Side-chain swaps in a minibinder against a bacterial DUF4373 domain-containing protein

The site on this bacterial DUF4373 domain-containing protein posed a mixed chemical problem. A binder had to satisfy the backbone hydrogen bonds of an exposed strand, cover a largely nonpolar helical surface beside it, and accommodate both acidic and basic side chains nearby. All structures and outcomes described here came from computation, and none from experiment.

Target sequence: MANSRYVRLDLDWRDDPKTMLLEERHGRGSLADWVSVMCLMAEFGGSFSMDDTGTVLRVRKALGKSAALCQKMFGQLAECGLIDPEAWQRSKLVTSRRAMADAERVAKRRRYAADASAAAAAKRREGAAGECREGSDGTP

Starting binder, 88 residues: DEEKFEEKLQFLLETLRNSRILGLDEDQTDEIFKALKKAYKKRKKKKKKGKDDDESYLIPVKNRDGATIVIEMDFEGINFALYPANFR

Predicted structure:
Amino acid sequence: MANSRYVRLDLDWRDDPKTMLLEERHGRGSLADWVSVMCLMAEFGGSFSMDDTGTVLRVRKALGKSAALCQKMFGQLAECGLIDPEAWQRSKLVTSRRAMADAERVAKRRRYAADASAAAAAKRREGAAGECREGSDGTP
Amino acid sequence: DEEKFEEKLQFLLETLRNSRILGLDEDQTDEIFKALKKAYKKRKKKKKKGKDDDESYLIPVKNRDGATIVIEMDFEGINFALYPANFR
């Protein structure tokens, strides 16, 4: 049961000061890496830890990067403030306020949509059974 | 203004294409770009008629790994979602 990788990018995202710093220091390729990390944070519900061996293997496979390259990349993101530097330093946790807020928003929408869909399906079944089965009451 | 929208969108989509995790190629990126340009023009036309923001366009695209990416645009940016890829 995996979370979708739901991500929001504003057209002006490149002009955000932290994003500008990342690009200036580490190049345009680092912006693509940042998008990949946003997708991973969303998939893991807002955060993931590089201290968990299973998570490390999943992240390395998804990014196509060695453990060393992943560490370097996450360090660059933390340096620029795009992920929480305290969480990264203390726990190797990859997260941000935005990623956590977005994950909560997505979870809320999924529950709401699922409830509405279930209610609509139940209503269609009830209506179909009541109307179609007996027609104007005869079987047609 | 429309030209600046297209330039920002082009850069954003090239960045998405370069992100390994999304699995997009150039053809899929071009498909998305054309669809979003059309959606942008349609929404501007509706805005002139006072029918602003009644519709959203959802653009489903299969990536090279078989995952579905659904993209939605507004005037300020895009949202996208994809089914999680199996990391194992």

In the starting model, the binder's first helix lay against target L11, W13, L31 and V35, and the following loop reached target S36, C39 and L63. The binder's third strand and the loop before it paired with the target backbone from R5 to L11. Each variant was made from the running best and compared with it, and all swaps were in the binder.

1. The swap F87L shortened a binder loop residue that rested on target R5, L40 and E43. The variant ranked about level with the start and was not kept. L87 made no lasting contact with the target, which suggested that the ring's contacts had contributed little.

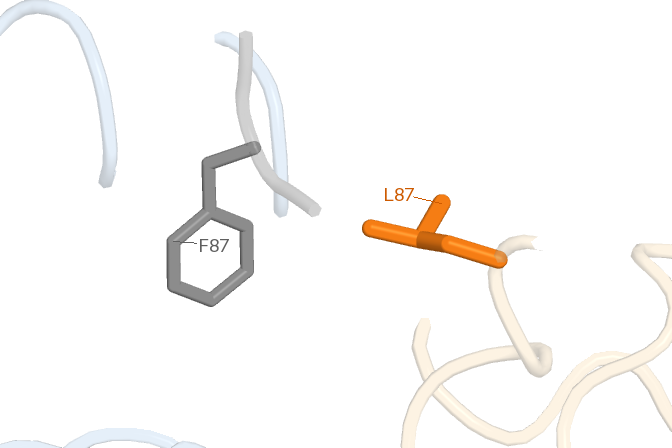
F87L with the old binder laid onto the new pose, the old side chain in gray and the new in orange; target residues, blue in close-ups, are too distant to appear here. Dashes in these pictures mark polar contacts in a single prediction; only those that persist from model to model count as bonds in the text.

2. T15V replaced a hydroxyl with a methyl group in the first helix, where threonine touched target W13, L31 and A32. The calculation favored the swap, and it entered the running best. V15 met the same residues, while binder E14 gained a salt bridge to target R28 and binder F80 reached target V35. A fully nonpolar side chain of similar shape probably suited this hydrophobic patch because it avoided burying a hydroxyl.

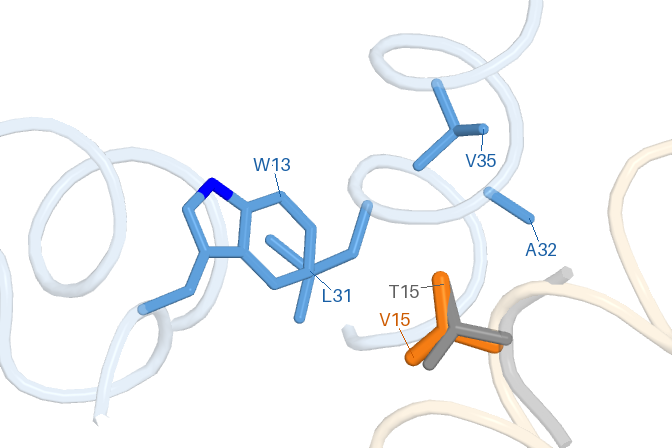
T15V beside target W13, L31, A32 and V35.

3. This variant combined N18S, D74W and F80L. Binder N18 had grazed target A32, D74 had formed a salt bridge with target R8, and F80 had covered target V7, L9, V35 and C39. The modelled interface deteriorated sharply. W74 lay against R8 without pairing with its charge, and L80 kept its backbone hydrogen bond to V7 but lost the side-chain packing. Either loss could have been responsible, whereas S18 sat much as asparagine had.

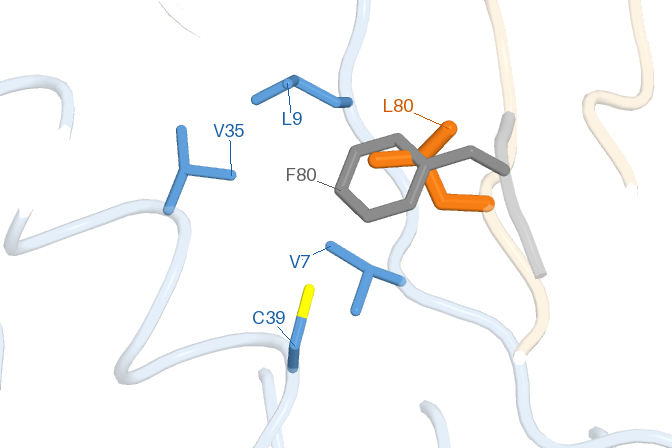
F80L with target V7, L9, V35 and C39.

4. F5L and F11D replaced two rings in the first helix, one against target L11 and the other among target W13, R14, R28 and L31. The variant ranked lower. L5 only brushed L11, and D11 formed salt bridges with R14 and R28. These charge pairs apparently did not repay the nonpolar contact lost across the two positions.

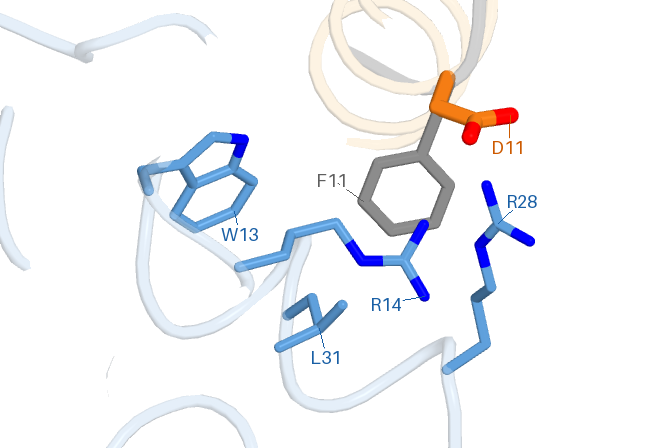
F11D among target W13, R14, R28 and L31.

5. F5L was next combined with L12F and R20L. On the target, F5 had contacted L11, L12 had contacted L9, L11 and W13, and R20 had lain along L63 and G64. The calculation disfavored the combination. F12 retained only L9, while L5 and L20 made marginal contacts. Packing thinned at every edited position, a plausible cause that could not be assigned to one swap.

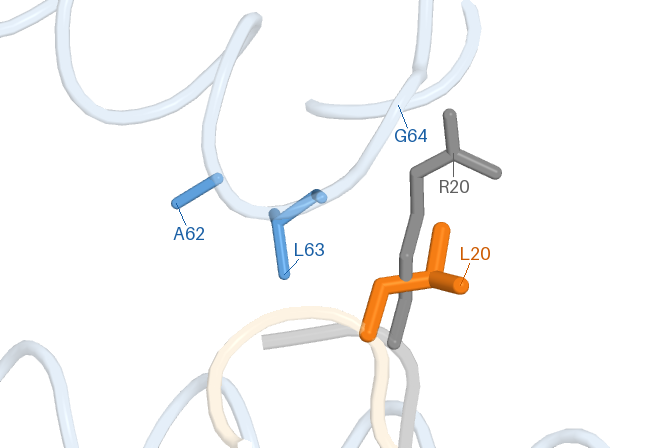
R20L near target A62, L63 and G64.

6. F11Y, I21K and A81V were made together. Binder F11 had touched target W13, R14, R28 and L31, I21 had sat among target S36, C39, L40 and A62, and A81 had met target Y6. This variant ranked lower. Y11 hydrogen-bonded to target E23 but left L31, K21 formed a salt bridge with target E43 but left A62, and V81 stayed on Y6. Placing a charged residue in the mostly nonpolar surroundings of position 21 may have cost more than the new polar bonds returned.

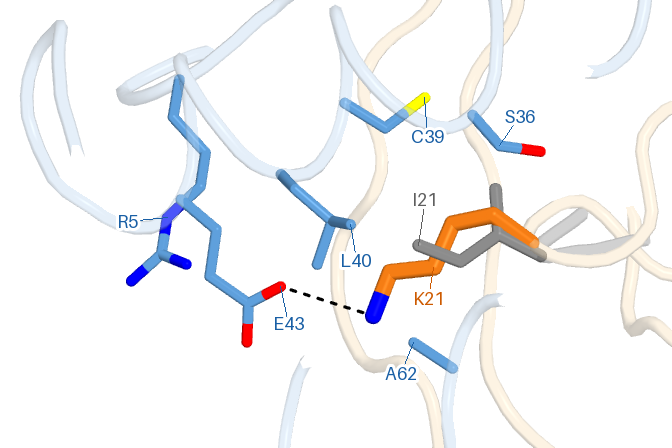
I21K with target R5, S36, C39, L40, E43 and A62.

7. S19G and E76N altered two binder loops. S19 had touched target A32 and V35 and hydrogen-bonded to S36, while E76 had shared a backbone hydrogen bond with target L11. The calculation strongly disfavored the pair. G19 kept only faint contact, N76 had none that persisted, and the binder strand slipped by two residues along the target strand. Losing the serine's hydroxyl and loosening its loop may have removed an anchor, although neither swap was tested alone.

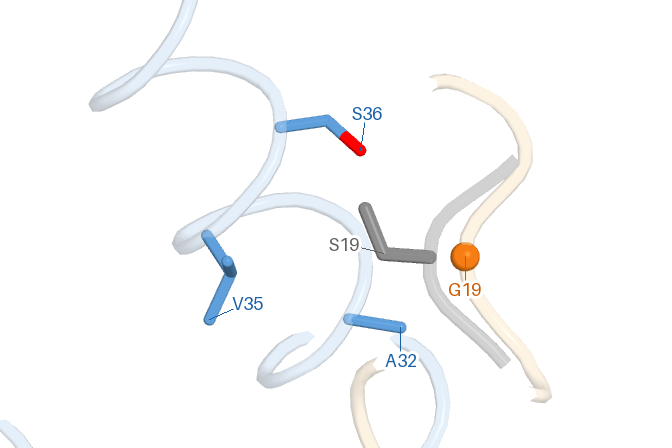
S19G beside target A32, V35 and S36.

8. P84F and A85I placed larger hydrophobic residues in the third strand, at positions with no consistent target contact. The modelled interface improved, and both swaps were carried forward. Neither new side chain engaged the target steadily, so the contacts did not explain the gain. One possibility was a more regular strand, since proline lacks a backbone NH and isoleucine favors extended conformations.

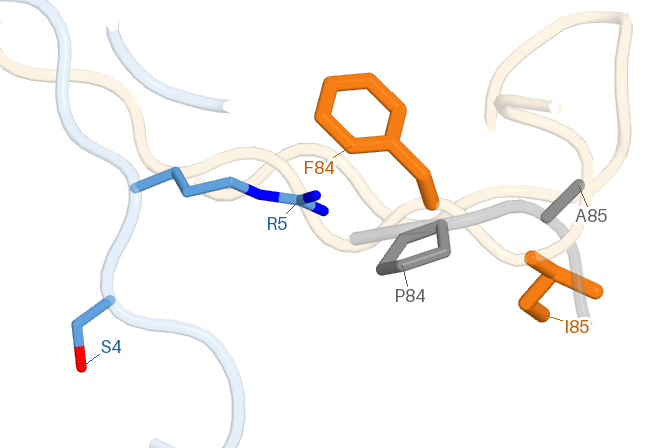
P84F and A85I near target S4 and R5.

9. The next variant carried V15Y, I78D and F80I. Binder V15 had touched target W13, L31, A32 and V35. The backbones of I78 and F80 had paired with target L9 and V7, respectively, with the F80 ring on V7, L9 and C39. The variant ranked far lower. Y15 kept the valine's partners, but the pose moved, D78 disengaged, I80 paired with target L11, and binder F11 lost W13 and L31. Crowding by tyrosine, the new charge and the missing ring were all plausible contributors.

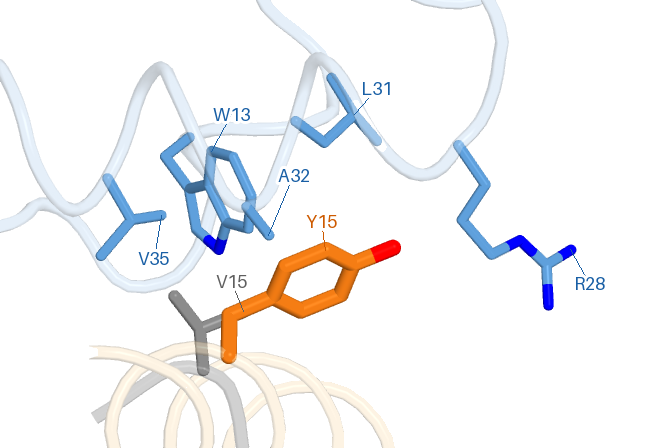
V15Y with target W13, R28, L31, A32 and V35, the old binder laid onto the new pose.

10. F5M, L16F and L82F exchanged one hydrophobic residue for another at each position. Binder F5 had rested on target L11, L16 had skimmed target L9 and V35, and L82 had touched target C39 while bonding to the R5 backbone. The modelled interface deteriorated. In a shifted pose, F16 pressed on L9 and V35 and F82 paired with target V7, but M5 scarcely reached L11 and binder F11 lost target W13. The added bulk may have won local contact at the expense of the helix's fit.

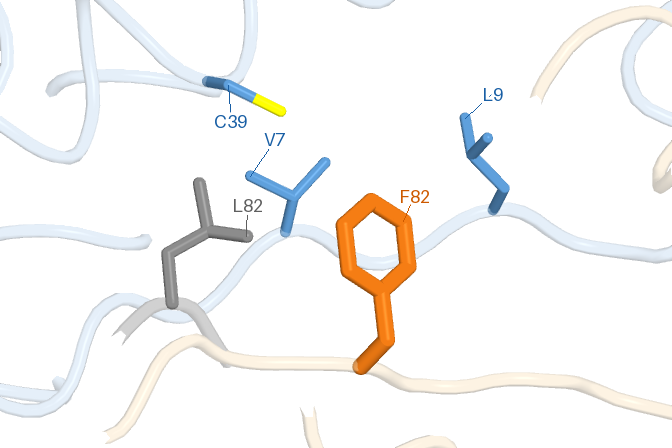
L82F with target V7, L9 and C39, the old binder laid onto the new pose.

11. E7S, N18G and F75A each shortened a side chain. Binder E7 had no persistent partner, N18 had grazed target A32, and F75 had grazed target L11. The variant ranked higher and became the running best. The new residues added no contacts, but the pose changed. Binder I78, F80, L82 and F84 now paired with the backbones of target L11, L9, V7 and R5, respectively, and the F84 ring reached V7 and C39. Binder S19 regained its hydrogen bond to target S36, while L12 left L9 and L11. The smaller residues may together have allowed a better seating, though the strand shift alone was insufficient, having also appeared in variant 7.

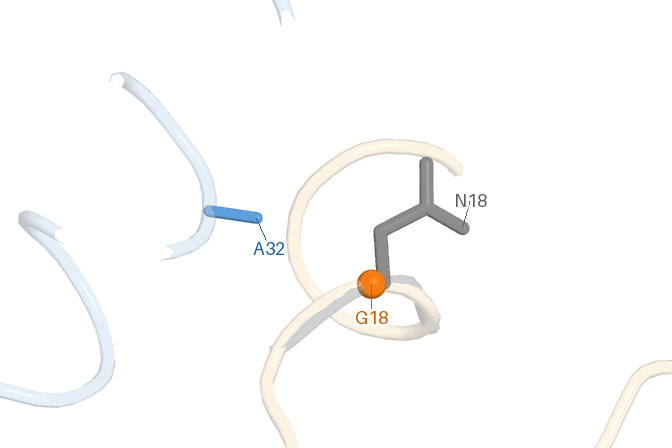
N18G beside target A32.

12. A81I enlarged a strand residue that lightly touched target V7 and R8. The ranking was essentially unchanged, and alanine was retained. I81 lay against target Y6 and R8, but extra packing on this face of the strand appeared to add little.

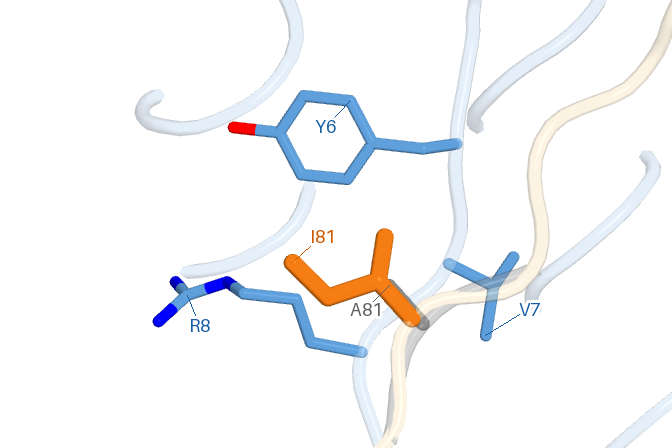
A81I with target Y6, V7 and R8.

13. K8Q was paired with F84K. Binder K8 had touched target L11 and formed a salt bridge with D12, while F84 had covered target R5, Y6, V7 and C39. The variant was disfavored by the calculation. Q8 kept L11 but lost the salt bridge, and K84 gave up the ring's contacts while bringing a positive charge near R5. Both changes were chemically unfavorable on their face, and their shares could not be separated.

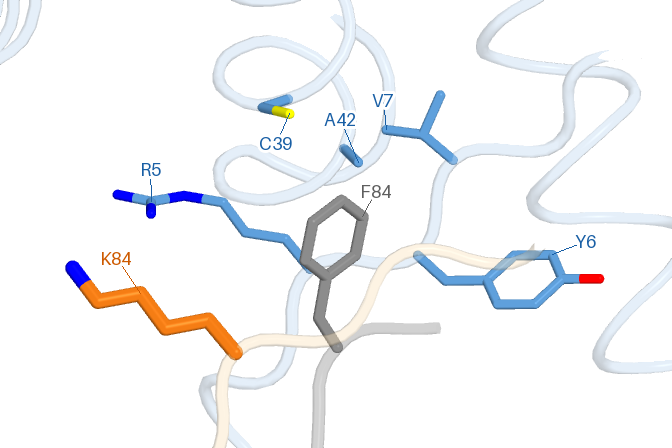
F84K with target R5, Y6, V7, C39 and A42.

14. R20S and D52K changed the charges of two loops. Binder R20 had lain on target L63 and G64 and hydrogen-bonded to the A62 backbone, whereas D52 had no regular target contact. The calculation showed no clear preference, and the running best stood. S20 kept the A62 bond and the L63 contact and added a backbone hydrogen bond to target S36, while K52 remained unengaged. A small polar residue thus seemed able to stand in for arginine.

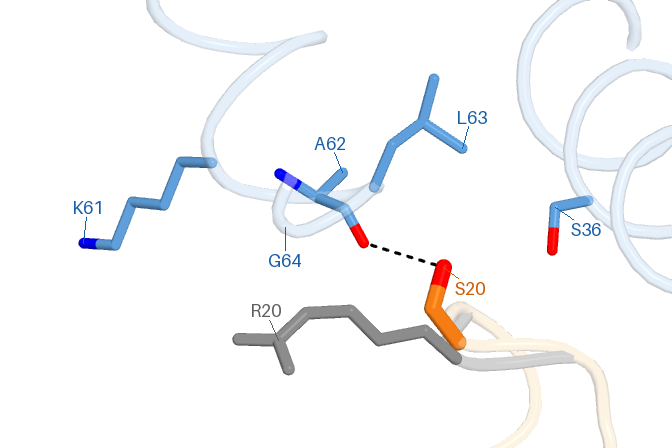
R20S with target S36, K61, A62, L63 and G64.

15. L58I moved the branch point of a side chain in the binder's first strand that touched target M1. The variant ranked lower. I58 no longer held M1, binder V70 and Y83 lost it too, and binder L22 left target C39. This single swap suggested that leucine's shape helped organize a hydrophobic cluster around the methionine.

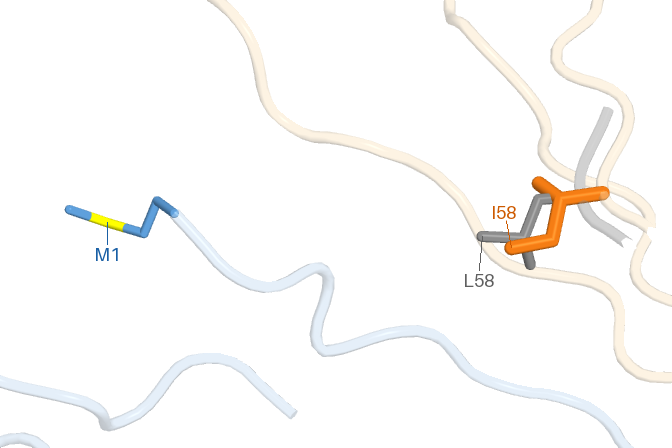
L58I beside target M1.

16. A81I was tried again, now with F87P. Binder A81 had only brushed target V7 and R8, as F87 had target E43. The variant ranked about the same as the running best and was not adopted. I81 again met Y6 and R8, P87 stayed clear of the target, and binder F84 lost its packing on target R5. As in variants 1 and 12, both positions appeared tolerant.

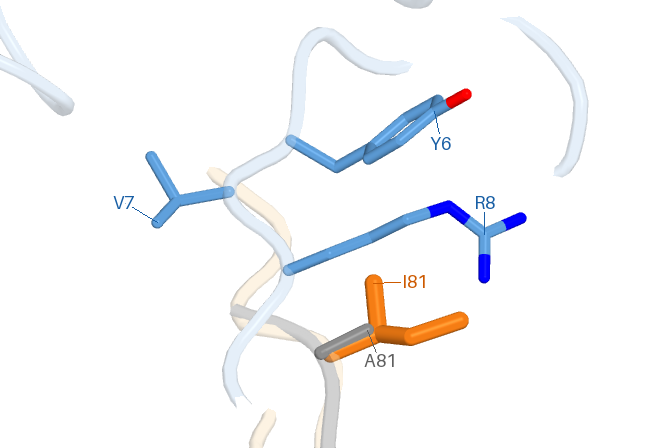
A81I near target Y6, V7 and R8.

The best design overall was variant 11, which carried E7S, T15V, N18G, F75A, P84F and A85I. It ranked far higher than the start, and its interface was predicted with confidence.

Final binder: DEEKFESKLQFLLEVLRGSRILGLDEDQTDEIFKALKKAYKKRKKKKKKGKDDDESYLIPVKNRDGATIVIEMDAEGINFALYFINFR

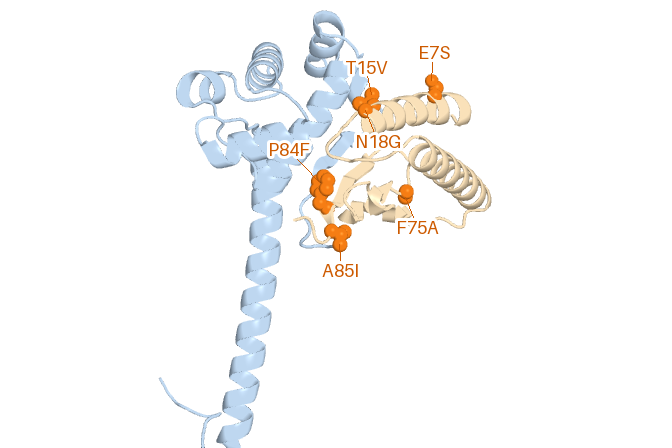
The final complex, with the target in pale blue, the binder in pale orange and side chains that differ from the start as orange spheres.

The predictions favored a binder that paired a strand with target R5 through L11 and covered the neighboring helices with closely fitting nonpolar side chains. Binder I78, F80, L82 and F84 supplied the backbone pairing, with an aromatic ring on target V7 and C39. Single swaps gave the clearest preferences: valine over threonine at position 15, against target W13, L31 and A32, and leucine over isoleucine at 58, against target M1. Combined swaps pointed less firmly to phenylalanine at binder positions 5 and 11, aliphatic residues at 12, 16 and 21, a positive charge at 8 opposite target D12, and serine at 19 for target S36. Small residues at 7, 18 and 75 were favored as a group, as was the hydrophobic pair at 84 and 85.

The calculation disfavored variants that put charges in place of hydrophobic binder residues at 11, 21, 78 or 84, even when salt bridges formed. It also disfavored those with aromatic bulk at 12, 15 or 16, or without the ring at 80, although each of these changes came with others. The swaps tried at 52 and 87, and isoleucine at 81, offered no predicted gain.